# Editing a nanobody against a Devosia YCII-related protein

The target is a YCII-related domain-containing protein from Devosia sp.

Target sequence: MRWIAIFTNKVNTQKLREAHLQAHLEYFSAQTKITLAGSTTPHGSSASNGGVWVIKDASYEEALKICEDDPFFIAGLRQRIDLFEYKVAPKFENAV

Starting nanobody, numbered sequentially along the chain: QVQLQESGGGLVQPGGSLRLSCAASGSSFVIFLMGWYRQAPGKQREQVATINIVGTTNYADSVKGRFTISRDNAKNTVYLQMNSLKPEDTAVYYCNAEFLDLGDDWRDSWGQGTQVTVSS

Here is the predicted structure of the unmutated complex.
Amino acid sequence: MRWIAIFTNKVNTQKLREAHLQAHLEYFSAQTKITLAGSTTPHGSSASNGGVWVIKDASYEEALKICEDDPFFIAGLRQRIDLFEYKVAPKFENAV
Amino acid sequence: QVQLQESGGGLVQPGGSLRLSCAASGSSFVIFLMGWYRQAPGKQREQVATINIVGTTNYADSVKGRFTISRDNAKNTVYLQMNSLKPEDTAVYYCNAEFLDLGDDWRDSWGQGTQVTVSS
Repeated sequence: MRWIAIFTNKVNTQKLREAHLQAHLEYFSAQTKITLAGSTTPHGSSASNGGVWVIKDASYEEALKICEDDPFFIAGLRQRIDLFEYKVAPKFENAV
Repeated sequence: QVQLQESGGGLVQPGGSLRLSCAASGSSFVIFLMGWYRQAPGKQREQVATINIVGTTNYADSVKGRFTISRDNAKNTVYLQMNSLKPEDTAVYYCNAEFLDLGDDWRDSWGQGTQVTVSS
């Protein structure tokens, strides 16, 4: 199954993010099941408020573990993870 | 921001070797992926080799077995060892770095390019 994970960060977390960014990117680069990743920034803000991952070939429990083993999650950066099964239109199967 | 400085290009005979270097400098960033791209006159720029933050490499089929990418994390420098050079390897070689700044913006930077010429 394919999943979309939507991350919402806690406010005022820039120093926490600076402290864990290297470990986060090392963790992220080791994940073979993440097929799309990015950050989100509210319109008019200079700072991100979260991000999005697409995860393939995983059960719910596997996808959730991938999200929760992230150094950003372990450090308490994430306020919330919304994890939904993600159904892709055939034209875009190779994009995600 | 990330600034990239390439070096090591030049003129070499077929069968020869060159080693390219790309040093990354700047502040407030973490480099996720570095790589070498090349562009010959009248051609599109193509990926040659990449290396990510954990050392995983990728190579274009045309250079596999002849080129080796490596990274010195202490120096924020990537190298391209080019062996068994052929005339078709003649191009301007560009370094690229993909990085995440502390504001969580994905960005890339390009070097100015270094000329590699393989001819008799």

Every structure here is modeled, so each effect on binding is a prediction rather than a measurement.

## V54K and L100K

Two hydrophobic binder residues become lysine: Val54 in CDR2, which rests against target Glu26, and Leu100 in CDR3, which meets target Leu21 and Leu25. The variant is a poorer predicted binder, with no reliable pose. A charge beside two leucines may be costly, though either edit could be responsible. The starting design remains the parent sequence.

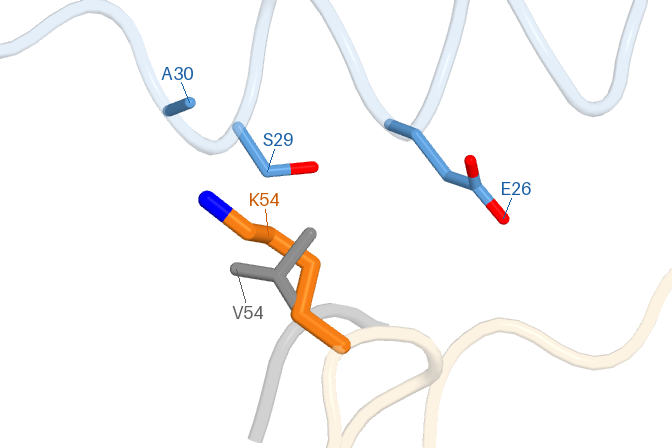
V54K near target Glu26, Ser29 and Ala30, with the old side chain gray, the new one orange and target residues blue. Each close-up shows one of several predicted models, with close polar atoms joined by dashes; a bond that most other predictions lack is treated as absent in the text.

## L100M and D104G

Binder Leu100 contacts target Leu21 and Leu25. Asp104, also in CDR3, forms a salt bridge with target Arg17 and hydrogen bonds with Ser39 and Ser48. The predicted effect of the pair is positive, and both edits are kept.

Met100 touches only Leu21, Gly104 retains just the backbone bond to Ser39, and binder Trp106 gains target Phe28. Glycine's flexibility may let the loop settle, but the edits' contributions cannot be separated.

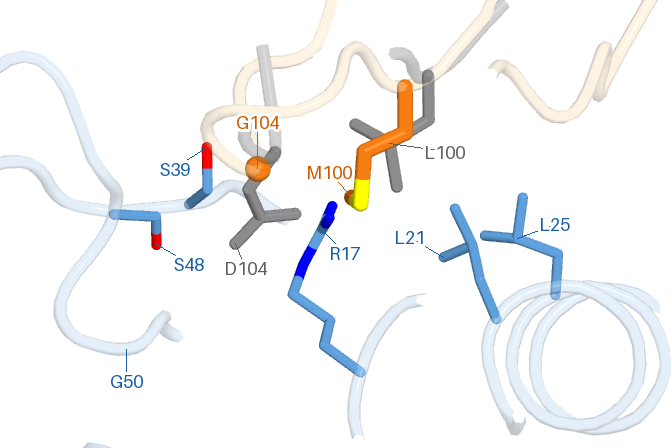
D104G and L100M among target Arg17, Leu21, Leu25, Ser39 and Ser48.

## V54I

Binder Val54, against target Glu26, grows by one carbon. This is predicted to be tolerated, with no clear gain. Ile54 also reaches Ser29 and Ala30, suggesting there is room along this helix, but the parent sequence keeps valine.

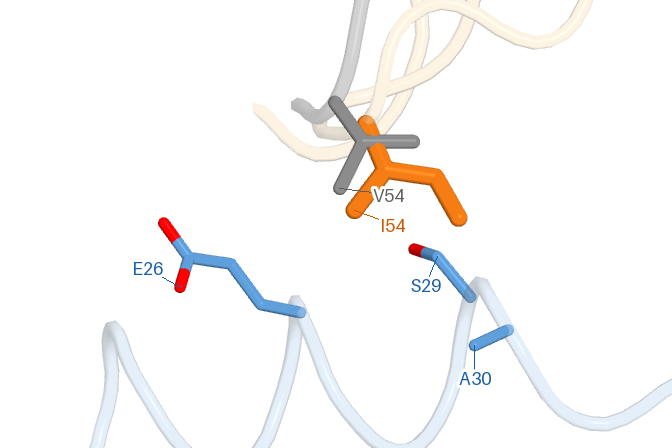
V54I beside target Glu26, Ser29 and Ala30.

## D105S

Asp105 in CDR3 only grazes target Ser39, Thr41 and Ser48. With serine there, the nanobody is a better predicted binder, and the edit is adopted. The contacts stay the same and offer no explanation. Perhaps a neutral side chain is easier to shield partly from water than an unpaired charge.

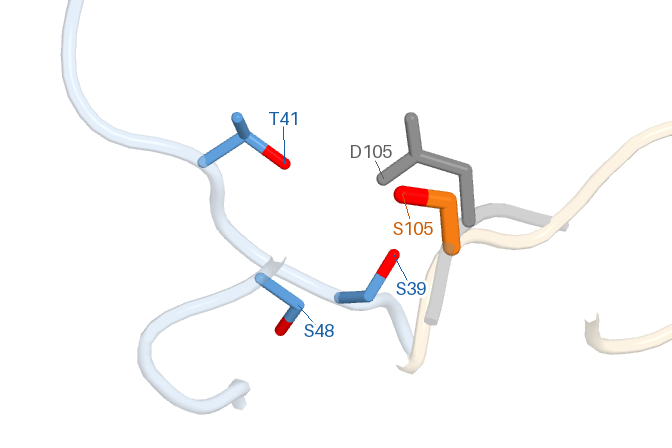
D105S near target Ser39, Thr41 and Ser48.

## G104Y and W106Y

Binder Gly104 makes a backbone hydrogen bond to target Ser39. So does Trp106, which also lies against Leu25, Phe28 and Gly38. Placing tyrosine at both positions is predicted to be damaging, and neither edit is kept.

Tyr104 adds contacts with target Arg17, Ser48 and Phe72 and a hydrogen bond to His24, while Tyr106 loses Leu25, Phe28 and its backbone bond. The lost hydrophobic packing may outweigh the additions.

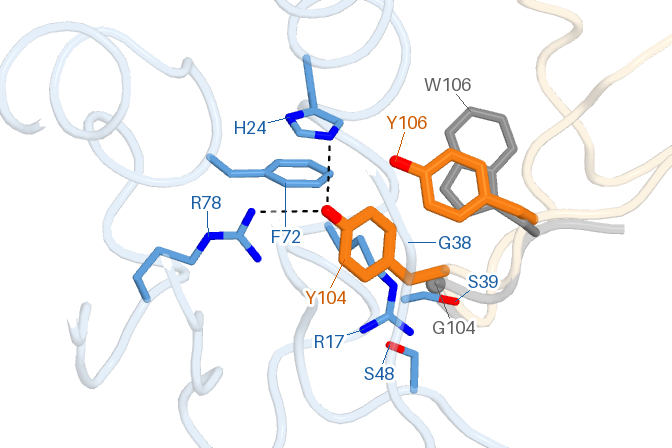
G104Y and W106Y with target Arg17, His24, Gly38, Ser39, Ser48 and Phe72.

## I53H and S105T

Ile53 in CDR2 leans on target Leu25 and Glu26, while binder Ser105 skims Ser39, Thr41 and Ser48. The predicted effect is strongly negative, with no dependable pose, so both edits are dropped. A polar ring may fit poorly against Leu25, although threonine could share the blame.

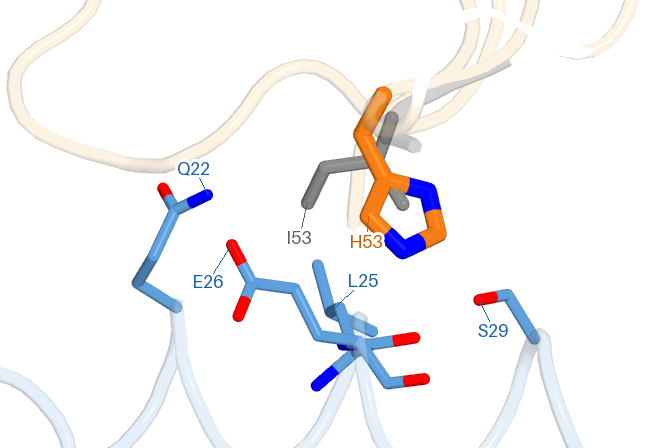
I53H laid onto the parent sequence's pose, near target Gln22, Leu25, Glu26 and Ser29.

## N52D

Asn52 in CDR2 makes only glancing contact with target Ser29. Aspartate leaves predicted binding essentially unchanged and is not adopted. It forms a hydrogen bond to Ser29, which may merely replace one with water.

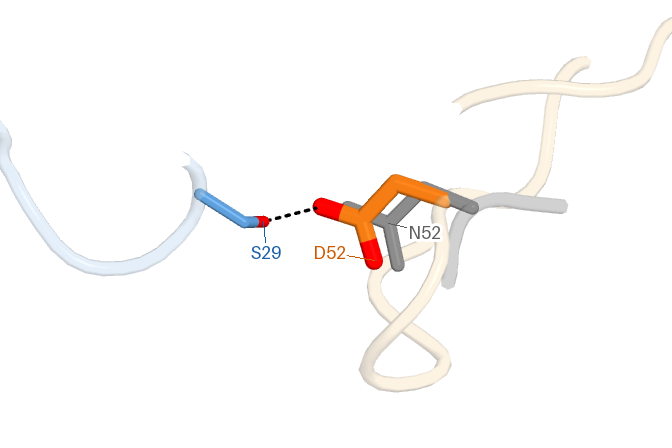
N52D beside target Ser29.

## G103Y

Gly103 in CDR3 shares a backbone-to-backbone hydrogen bond with target Ser48. Tyrosine is predicted to be tolerated, without benefit, so glycine stays. The bond survives and the ring meets target Gln14 and Ala47, contacts that apparently add little.

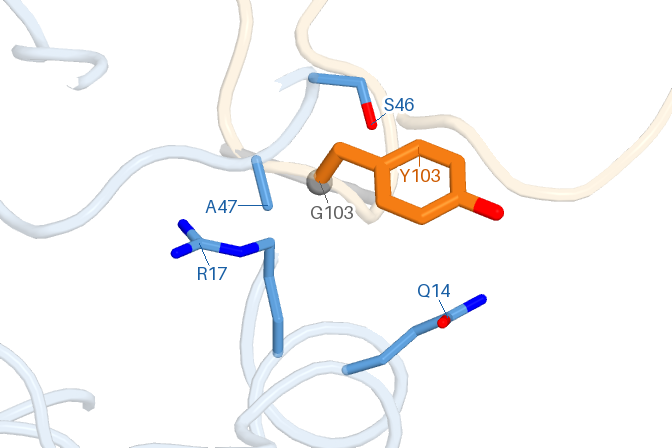
G103Y near target Gln14, Arg17, Ser46 and Ala47.

## F32A

Phe32 in CDR1 presses against target Leu25, Phe28 and Ser29. Trimming it to alanine is predicted to be advantageous, and this variant becomes the parent sequence.

Ala32 touches only Leu25, but binder Asn52 and Val54 now settle against target Ser29, and Asn52 hydrogen bonds to its backbone. The bulky ring may have been holding CDR2 away from the helix.

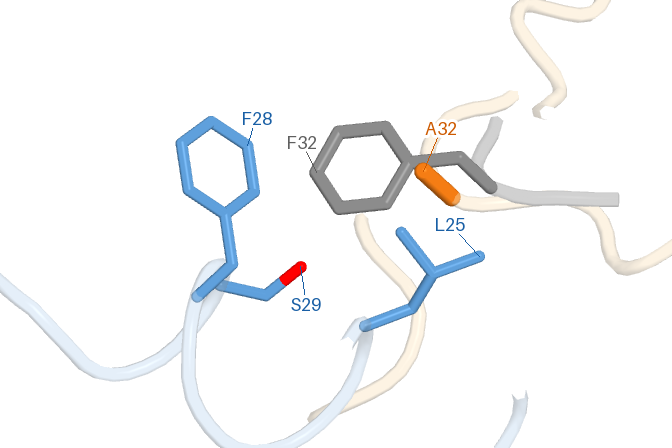
F32A facing target Leu25, Phe28 and Ser29.

## I53R

Binder Ile53, which contacts target Leu25 and Glu26, becomes arginine. The variant is a much poorer predicted binder, lacks a credible pose and is discarded. Although arginine could in principle pair with Glu26, the position seems to need compact hydrophobic packing against Leu25.

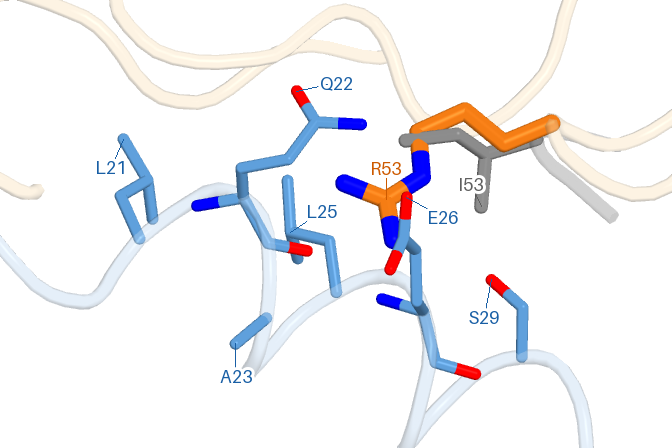
I53R laid onto the parent sequence's pose, near target Gln22, Leu25, Glu26 and Ser29.

## I53K and L102E

Binder Ile53 sits on target Leu25 and Glu26. Leu102 in CDR3 lies against Glu18 and makes a backbone hydrogen bond to Arg17. Together, the edits are predicted to be severely damaging and are set aside.

No reliable pose emerges. Lysine echoes the other polar replacements at 53, and Glu102 might repel target Glu18, but this variant isolates neither effect.

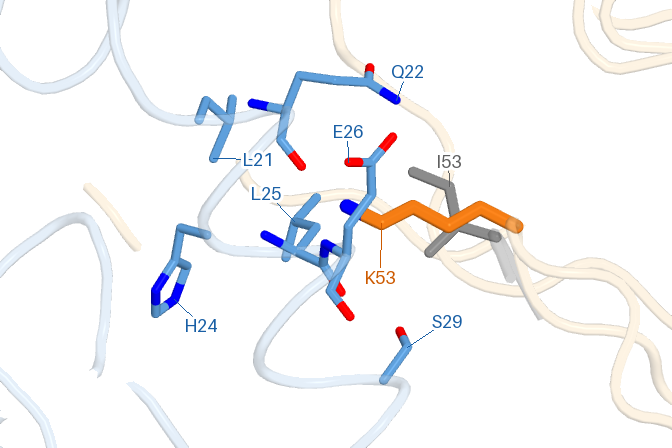
I53K laid onto the parent sequence's pose, near target Gln22, Leu25, Glu26 and Ser29.

## M100P and L102T

Binder Met100 touches target Leu21, while Leu102 engages Arg17 and Glu18. The predicted effect is sharply negative, with an uncertain pose, and the parent sequence stands. Proline restricts the backbone and threonine offers less hydrophobic surface than leucine, so either could unsettle CDR3.

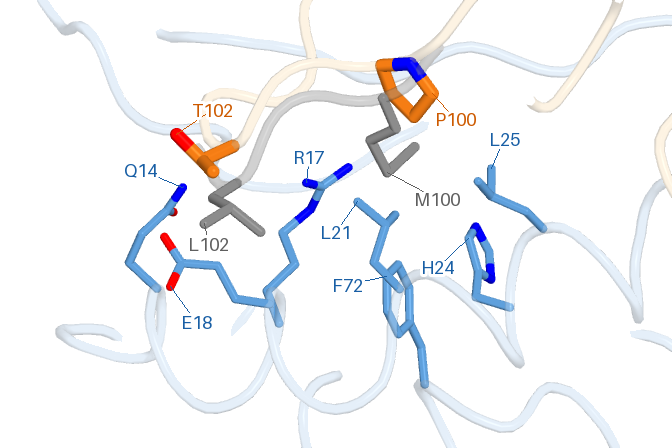
L102T and M100P near target Arg17, Glu18, Leu21 and Leu25.

## V54I and G103N

Binder Val54 now contacts target Glu26 and Ser29, and Gly103 has its backbone bond with Ser48. This combination is a better predicted binder, and both edits carry forward.

Ile54 adds target Ala30, and Asn103 adds Ser46 while keeping the Ser48 bond, though binder Asn52 loses its hydrogen bond to Ser29. V54I alone was neutral before, but the parent sequence has since changed, so either edit or both may be helping.

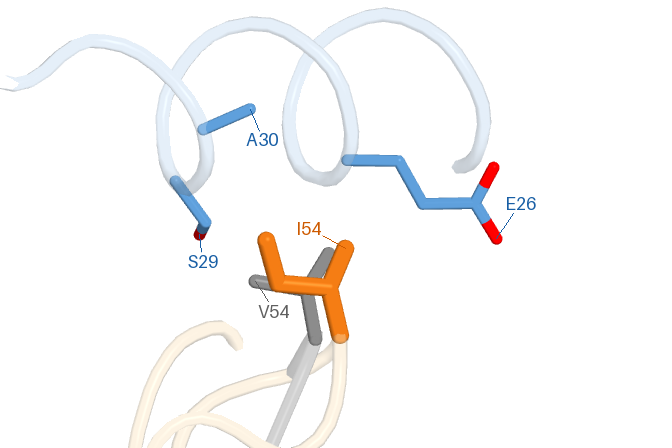
V54I against target Glu26, Ser29 and Ala30.

## N52D and M100L

Binder Asn52 rests on target Ser29, and Met100 on Leu21. The pair is predicted to be tolerated but brings no gain and is not kept. Asp52 stays against Ser29 and Leu100 adds target Leu25, while binder Leu102 loses its backbone bond to Arg17, possibly an even trade.

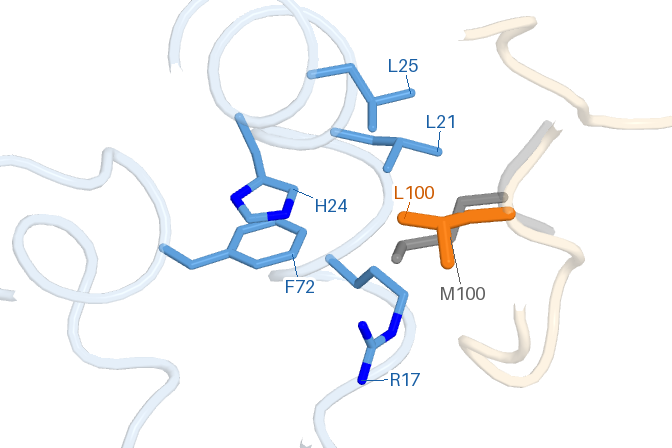
M100L near target Arg17, Leu21, His24, Leu25 and Phe72.

## M100L

Here the only edit is to binder Met100, which touches target Leu21. The predicted effect is neutral, and methionine stays.

Leu100 again reaches target Leu25 and binder Asn103 gains Ala47, but the backbone bonds from Leu102 to target Arg17 and from Gly104 to Ser39 disappear. Extra packing may be offset by a less well seated loop.

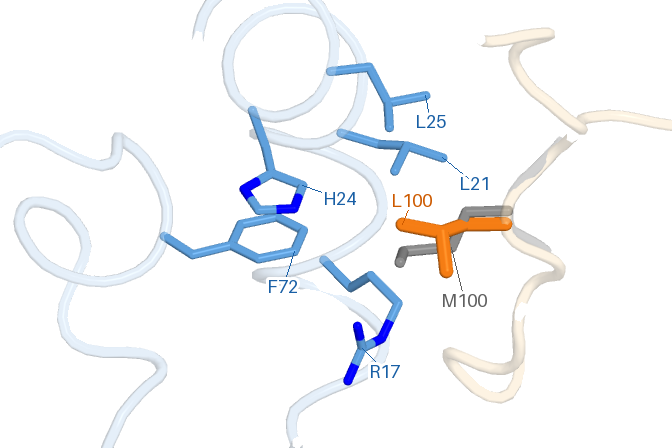
M100L among target Arg17, Leu21, His24, Leu25 and Phe72.

## D101F

Asp101 in CDR3 just brushes target Arg17 and Leu21. Phenylalanine makes the nanobody a far poorer predicted binder, so aspartate is retained.

Phe101 hardly meets Leu21, and contacts vanish elsewhere: binder Ala32 loses target Leu25, Leu102 its bond to Arg17, and Asn103 its contact with Ser46. Aspartate may support the loop's shape or complement the charge on Arg17.

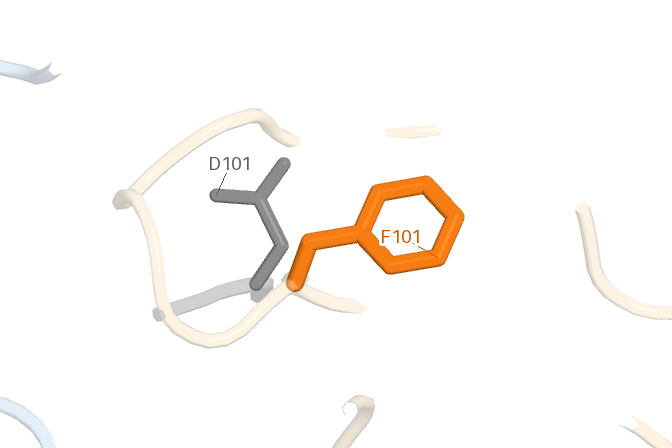
D101F, with no target residue close enough to be drawn.

## N103W and W106F

Binder Asn103 touches target Ser46 and bonds to the Ser48 backbone, while Trp106 spans Leu25, Phe28, Gly38 and Ser39. These edits are predicted to be highly damaging and are dropped.

Trp103 keeps the bond and meets target Gln14 and Ala47, much as the tolerated tyrosine did. Phe106 retains only Leu25, making the smaller ring the likelier cause, though it is not tested alone.

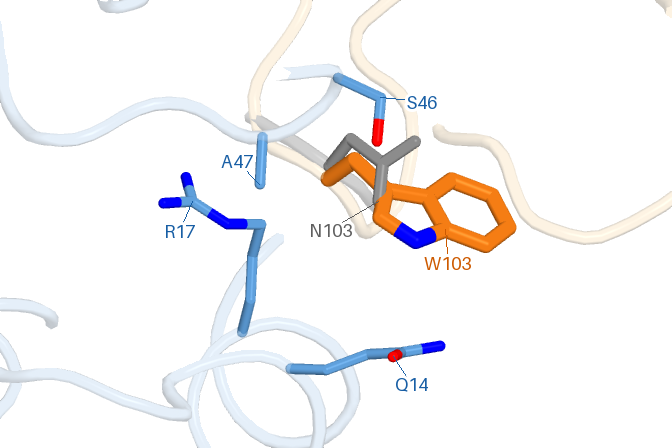
N103W near target Gln14, Arg17, Ser46 and Ala47.

## M100A

Binder Met100, against target Leu21, is shortened to alanine. The predicted effect is negative, so the parent sequence is unchanged. Ala100 still touches Leu21, but binder Ala32 loses target Leu25, and Trp106 loses Phe28 and Gly38. A larger hydrophobic residue at 100 seems to help position other parts of the interface.

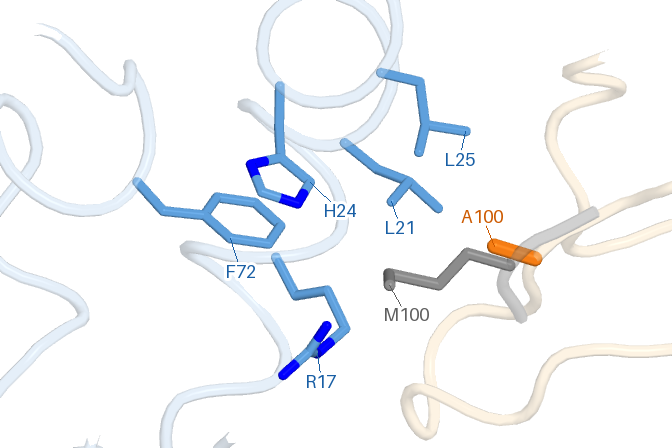
M100A near target Arg17, Leu21, His24, Leu25 and Phe72.

## W106T

Binder Trp106, covering target Leu25, Phe28, Gly38 and Ser39, becomes threonine. This is predicted to be very damaging, leaving no trustworthy pose, and tryptophan stays. As with tyrosine and phenylalanine, the smaller side chain probably cannot span both the target's helix and its strand.

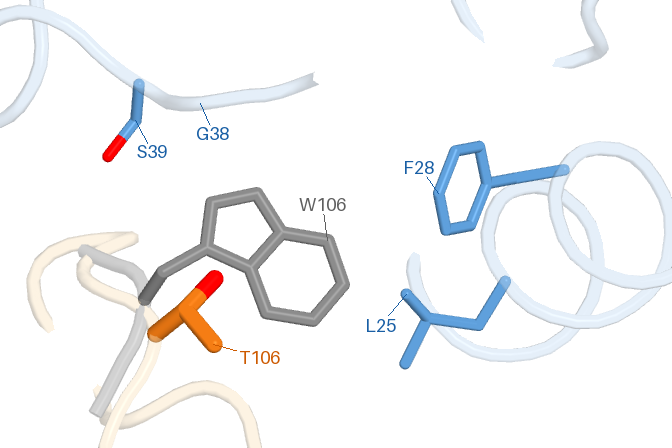
W106T facing target Leu25, Phe28, Gly38 and Ser39.

## What this target wants from a binder

The best design carries F32A, V54I, L100M, G103N, D104G and D105S. It is a far better predicted binder than the start, with a confidently modeled interface.

Its sequence is: QVQLQESGGGLVQPGGSLRLSCAASGSSFVIALMGWYRQAPGKQREQVATINIIGTTNYADSVKGRFTISRDNAKNTVYLQMNSLKPEDTAVYYCNAEFMDLNGSWRDSWGQGTQVTVSS

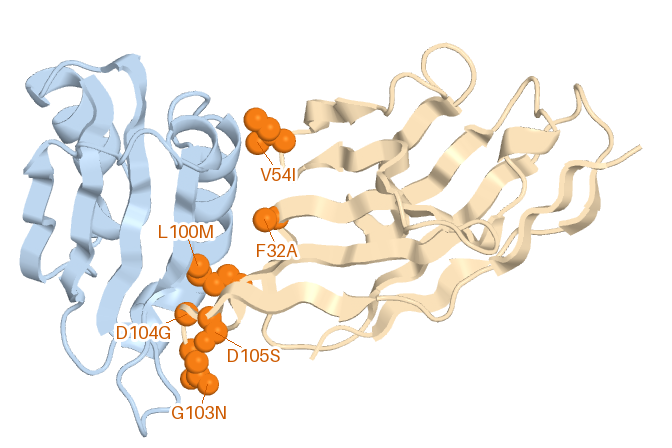
The whole complex, with the target pale blue, the binder pale orange and side chains that differ from the start as orange spheres.

The predictions favor hydrophobic cover for the target helix around Leu21 and Leu25, supplied by binder Val30, Ile53 and methionine or leucine at 100. Tryptophan at 106 links this patch to target Phe28, Gly38 and Ser39. Alanine at 32 appears to leave room for Asn52 and Ile54 to approach target Ser29.

In CDR3, the favored design makes backbone hydrogen bonds from Leu102, Asn103 and Gly104 to target Arg17, Ser48 and Ser39, respectively. Aspartate is preferred to phenylalanine at 101, and serine to aspartate at 105, although both positions have little direct contact.

The models argue against polar or charged residues at 53, alanine at 100, a ring at 32 or 101, and anything tested in place of Trp106. Lysine or proline at 100 and replacements of Leu102 are suspect too, though they appear only in paired edits. Extra contacts alone do not reliably improve predicted binding.